Student: A lone glutamate sits among the aromatic and aliphatic side chains of this site, on a DUF1818 domain-containing protein from Cyanobacteriota.

The target sequence is: MTYFASGDRWRLGYNPSAQVFCGLVGGDGWAIELTRAEIADFLRLSLQLAATMIDMAAELADQEKITCTLESELILVETSGYADRYGLYFQLQTGRKAEGSWSAVDVPELLGAIADLNQAMQSPQEKA

The starting minibinder, 63 residues long, is: QPPLVTVEVEGKKYLVPANNIIVPLGKDQTAAVQDFEDLFVVIIRYRDSKGEPRQEVLEIKKQ

Computed backbone of the complex, before any changes:
């Protein structure tokens, strides 16, 4: 099933019928084509980072800026800022080399769309 | 076959298929037309006169 969602400075797309670049991420004035494996890693790693930031918020006594990074062979993602208000960055680790980022104001809505798409991609007919 | 979308880069026009691939155009120029159910997303990449990378993104609603 095809997916597209956007906000003021973010966009997220998925077309499973595409032969090469079924995924799309973007922001204000930019967009990066992703293969199926790349967008799958982007969604998964971004959600893992969001969970990590929640865990870090529970441990922080003061307002501290933190940076957390996760990577696969294809995608690096990084959160940066305060545990409850942070930006998101990603980079392709393949030869195509591309990167993008979203400021903290856009990240909550983007993470919502990331979660929605990730769930949709993991809802097969026979999911046990 | 996929619909063709007219893409203009620095005064030149190209017909780019809406097939979600990156198509080379001129020197250091590419375009991609991503097809989603209700819209196309057109991504144009090139270098300006200073050699800096530039990108333009257009969202075209299907009618």

How do they meet?

Tutor: All structures and binding effects here are predictions, not measurements, and may be mistaken. That glutamate, target E33, forms a salt bridge with binder R45 and touches binder I22, A32 and I43. Binder F36 reaches from a loop to target T2, F4, G13, Y14, N15 and L24, while the binder's strands cover target F4, R11, W30 and A31.

Student: What happens with F36Y and, in strand 5, V41E?

Tutor: The mutant is predicted to bind far more weakly. No reliable pose emerges, so its contacts are unknown. V41 lies against target F4 and L24, where a carboxylate would probably be costly to bury, and tyrosine's hydroxyl may crowd the space around position 36. Either could be responsible.

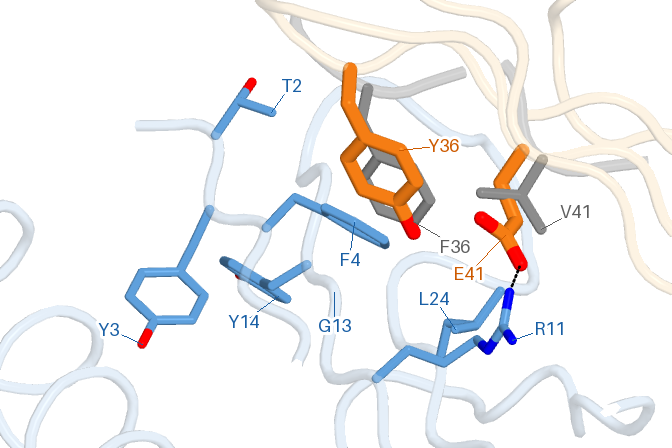
F36Y and V41E near target F4, G13, Y14 and L24, with old side chains gray, new ones orange and target residues blue. Only one of the repeated predictions is pictured each time, with dashes for its possible hydrogen bonds; the discussion ignores those that don't recur across predictions.

Student: And L39W, also in strand 5?

Tutor: Predicted binding is essentially unchanged, so the starting design remains the incumbent. Tryptophan rests on target F4 just as leucine does. There seems to be room for a larger hydrophobic group, but it finds no new partner.

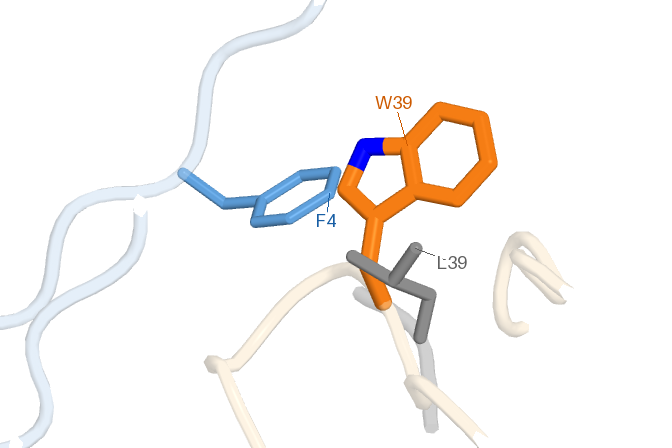
L39W beside target F4.

Student: What about V57T in strand 6?

Tutor: The modelled interface deteriorates sharply. Valine touches target R11, W30 and A31, whereas threonine keeps only A31. Their shapes are nearly alike, so the likely cause is polarity: a hydroxyl replaces a methyl group beside the target's tryptophan.

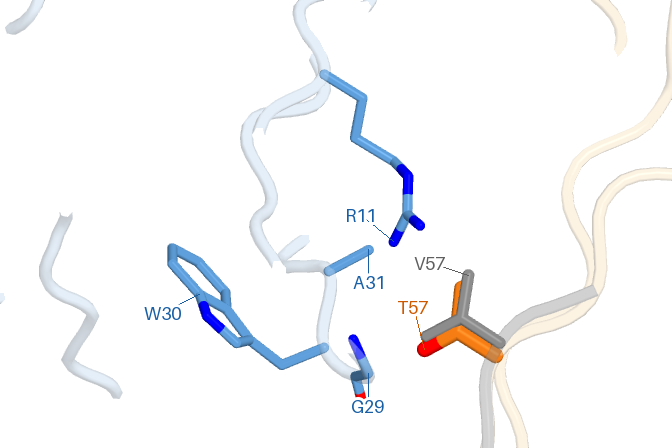
V57T with target R11, G29, W30 and A31.

Student: Suppose L39F, I43W and E59A come together?

Tutor: That is computed to be highly unfavorable, and the binder cannot be placed with confidence. Alanine cannot keep E59's salt bridge to target R11, and tryptophan may be too large where I43 meets target A31 and E33. L39F seems the least suspect, since that position tolerates tryptophan.

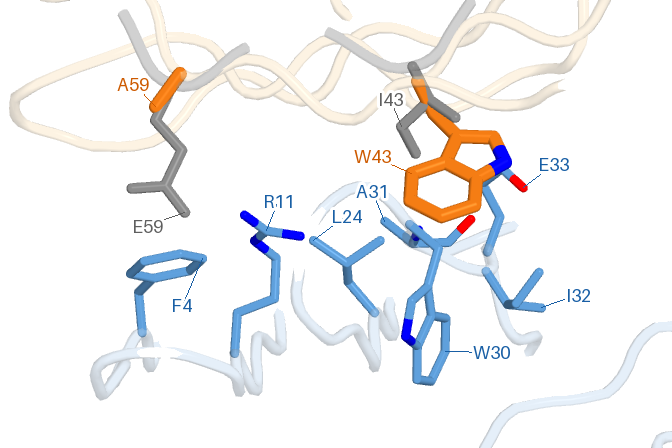
I43W and E59A laid onto the earlier pose, near target F4, R11, A31 and E33.

Student: How do F36I, L39E and R45S fare?

Tutor: Much weaker binding is predicted, with no dependable pose. Position 36 gives up its broad aromatic ring, position 39 brings a charge toward target F4, and serine cannot replace R45's salt bridge to target E33. Each is a plausible cost, but their shares cannot be separated.

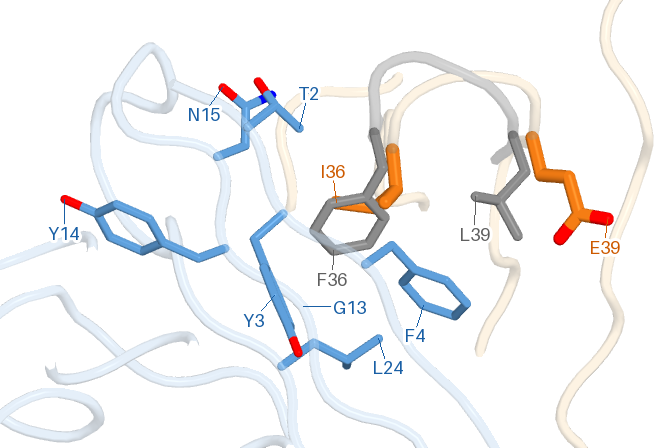
F36I and L39E laid onto the earlier pose, near target F4, Y14, N15 and L24.

Student: What does E37W do in the loop next to binder F36?

Tutor: It is computed to be unfavorable. Both side chains lean on target T2, so the contacts do not explain the loss.

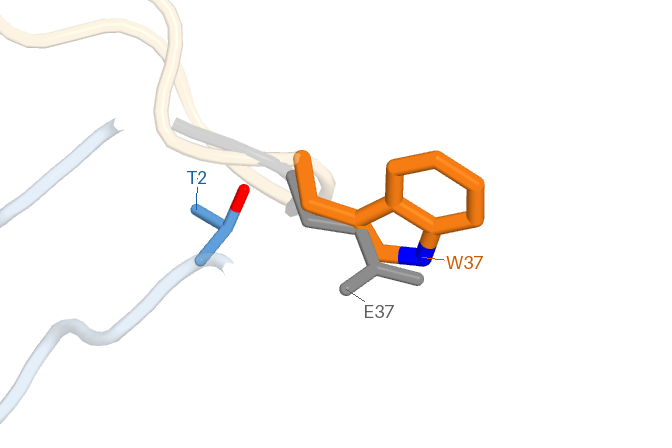
E37W beside target T2.

Student: And E10M in a loop, with Q55M in strand 6?

Tutor: The modelled interface improves, and this mutant becomes the incumbent. Q55 touches target W30 and hydrogen-bonds to the backbone of A31. Methionine gives up that bond and packs against both residues, which plausibly suits their nonpolar side chains. Binder Q34 also gains a hydrogen bond to the backbone of target G23. Position 10 has no lasting target contact before or after, making M55 the likelier contributor, though its effect is not isolated.

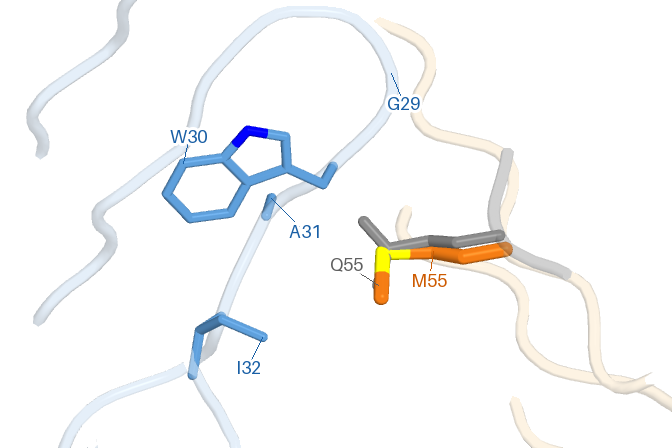
Q55M with target G29, W30, A31 and I32.

Student: What follows from A32L in strand 4 together with I43E?

Tutor: This pair is predicted to bind far more weakly than the incumbent. The binder adopts another pose, in which neither position keeps hold of the target. Both original residues touch target E33, so glutamate at 43 would probably repel it, and leucine at 32 may crowd it.

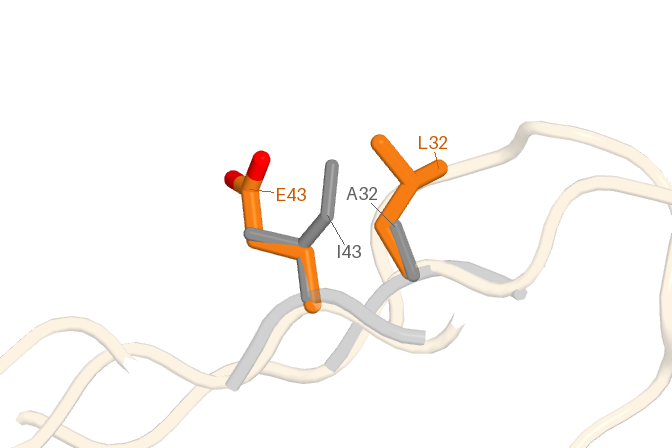
I43E and A32L, with the old binder laid onto the new pose.

Student: What about A32P alone?

Tutor: It is computed to be strongly unfavorable. Alanine sits against target E33, but with proline there is no trustworthy pose. Proline lacks a backbone amide hydrogen and restricts the chain's angles, so it may distort strand 4.

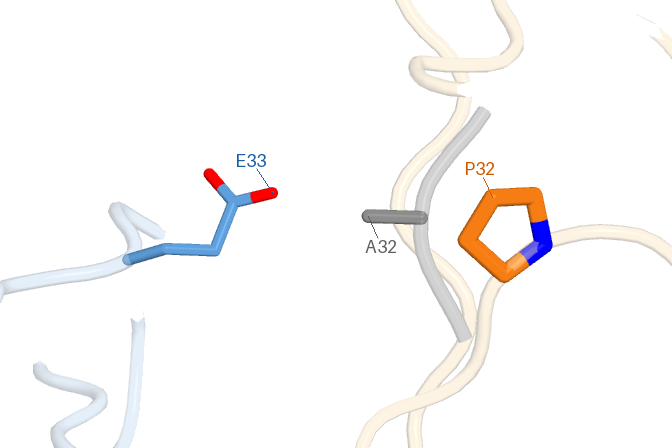
A32P beside target E33.

Student: And A32S?

Tutor: This mutant is predicted to bind more tightly, and S32 is carried forward with M10 and M55. A simple contact with target E33 becomes a hydrogen bond, suggesting that a small donor that fits in a strand suits this carboxylate. Meanwhile binder Q34 loses its hydrogen bonds to the backbones of target F21 and G23 and its contact with L24, so those appear dispensable.

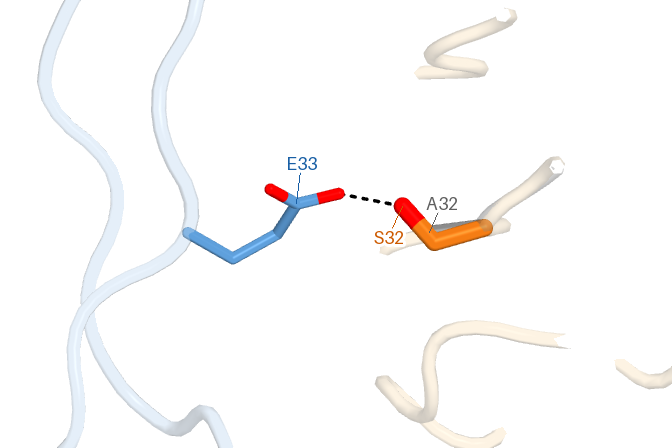
A32S beside target E33.

Student: How does the combination E37D, L39F and R45P do?

Tutor: The modelled interface deteriorates severely, leaving no convincing pose. R45 both pairs with target E33 and hydrogen-bonds to the backbone of target A31. Proline can offer neither interaction and may disrupt strand 5. That makes it the main suspect, although the substitutions facing target T2 and F4 could contribute.

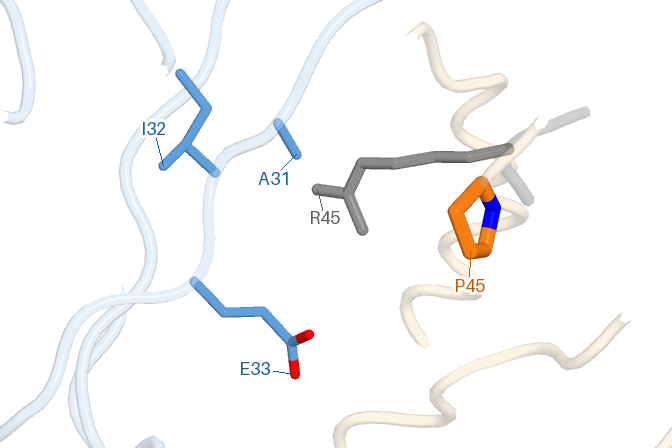
R45P with target A31, I32 and E33.

Student: What does D35N change in strand 4?

Tutor: It is computed to be about neutral, and the incumbent stays. The backbone hydrogen bond with target N15 persists, as one might expect if it does not depend on the side chain's charge. Binder E37 loses touch with target T2, at no evident cost.

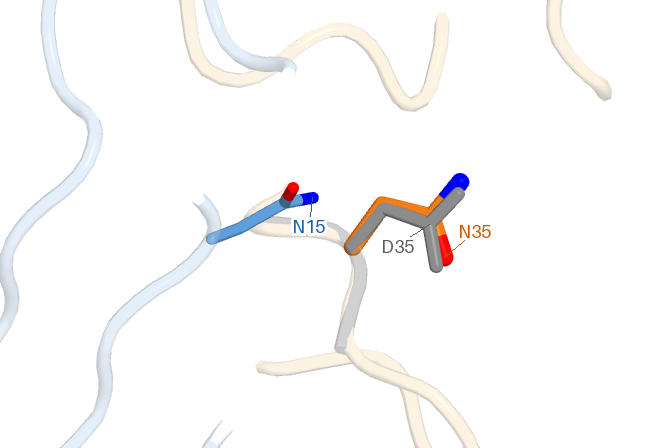
D35N beside target N15.

Student: And F36V, V41I and I43Y together?

Tutor: Predicted binding is much weaker. The binder settles differently, and none of these positions stays in contact with the target. Valine probably cannot fill the space of F36's ring, while the larger residues at 41 and 43 may hold strand 5 away from the surface.

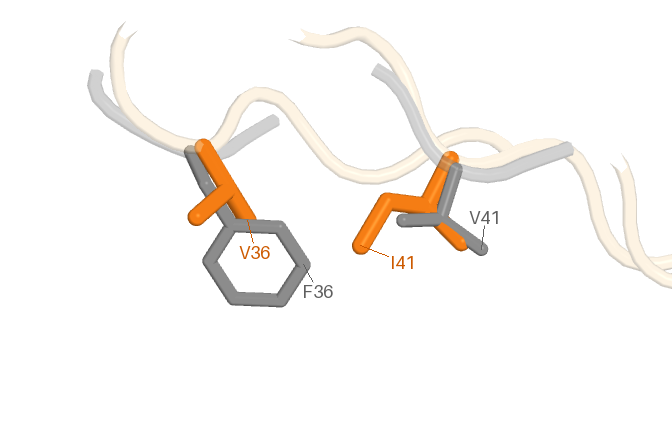
F36V and V41I, with the old binder laid onto the new pose.

Student: What about the loop substitution I21V?

Tutor: The modelled interface is about as good as before, so the incumbent is kept. Either residue only grazes target V20 and F21, which may be why removing a carbon matters so little.

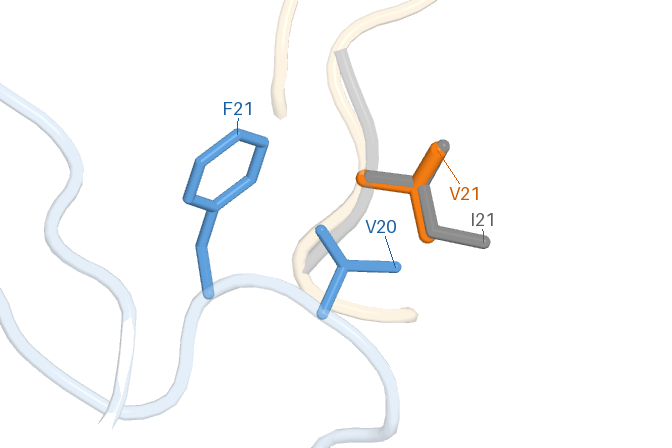
I21V near target V20 and F21.

Student: How does E37R with V41F turn out?

Tutor: It is computed to be very unfavorable, and the binder's placement becomes uncertain. Phenylalanine is hydrophobic, but may be too bulky where V41 fits against target F4 and L24. The charge reversal beside target T2 could also matter.

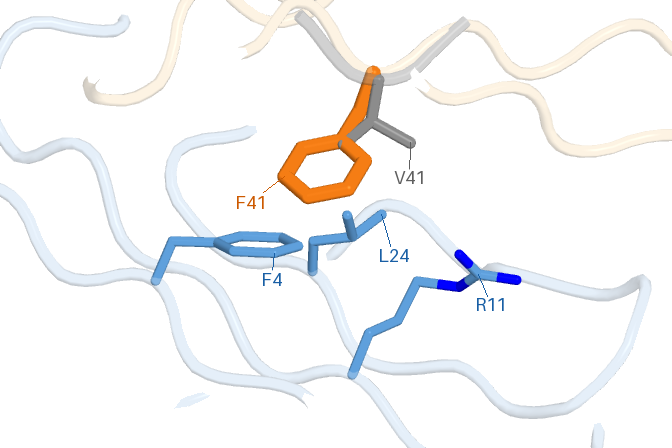
V41F laid onto the earlier pose, with target F4, R11 and L24.

Student: Suppose the substitutions are I22H, I43K and V57F?

Tutor: The mutant is predicted to bind far more weakly, with no credible pose to inspect. Histidine puts a more polar group where I22 meets target F21 and E33, and phenylalanine may overfill V57's place by target W30. Lysine at 43 might look like a partner for target E33, but any such attraction fails to rescue this combination.

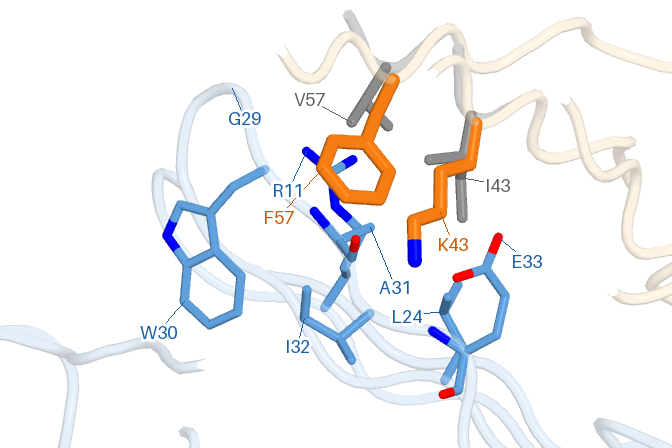
V57F and I43K laid onto the earlier pose, near target R11, W30, A31 and E33.

Student: And I21R with Q34M in strand 4 and I43V?

Tutor: That is computed to be favorable, giving a new incumbent. Where I21 only brushes the target, arginine hydrogen-bonds to Q19 and lies against V20. Binder Q34 touches target E33, and methionine extends that contact to F21 and L24. V43 keeps target E33 but lets go of A31. A longer polar reach and added hydrophobic packing could both help, though no substitution can be credited alone.

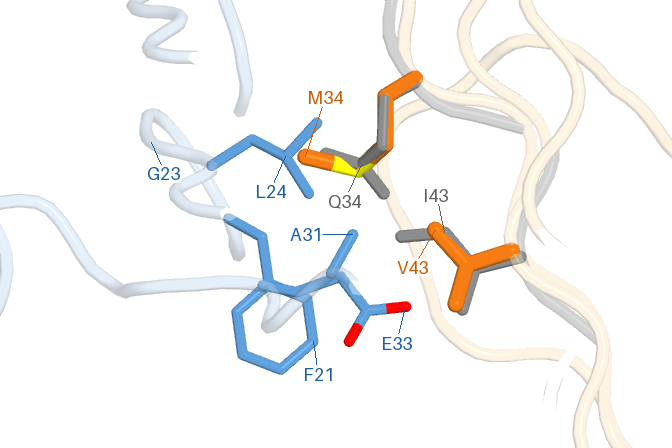
Q34M and I43V with target F21, L24, A31 and E33.

Student: Which design comes out best overall?

Tutor: This one, carrying E10M, I21R, A32S, Q34M, I43V and Q55M. It is predicted to bind far more tightly than the start, and its interface is modelled with confidence.

Its sequence is: QPPLVTVEVMGKKYLVPANNRIVPLGKDQTASVMDFEDLFVVVIRYRDSKGEPRMEVLEIKKQ

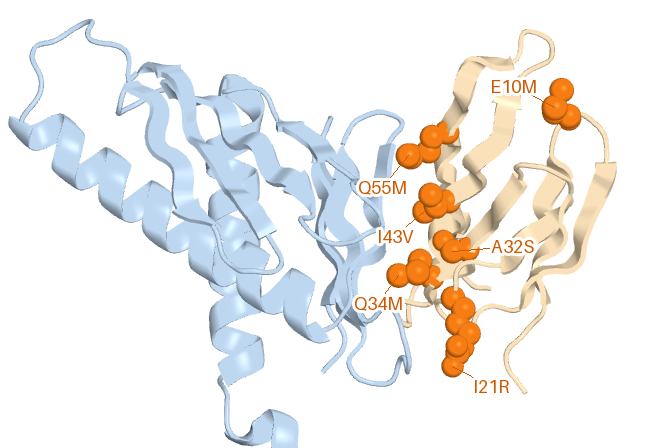
The final complex, with the target pale blue, the binder pale orange and side chains that differ from the start as orange spheres.

Student: So what does this target want from a binder?

Tutor: The predictions favor closely fitted nonpolar side chains over its hydrophobic patches: binder F36 and V41 on target F4 and L24, M34 on target F21 and L24, and M55 and V57 on target W30 and A31. Around target E33 they favor a small hydrogen-bond donor at binder position 32, a modest aliphatic residue at 43 and arginine at 45. The best design also pairs binder E59 with target R11, and binder R21 with target Q19. The evidence is most direct at 32 and 57, since these other preferences rest on combined substitutions.

Binder position 39 tolerates tryptophan, and 35 tolerates asparagine. The predictions argue against threonine at 57, proline at 32 and tryptophan at 37. Less directly, they disfavor replacing F36 or R45, or putting charges or large rings at 41 and 43.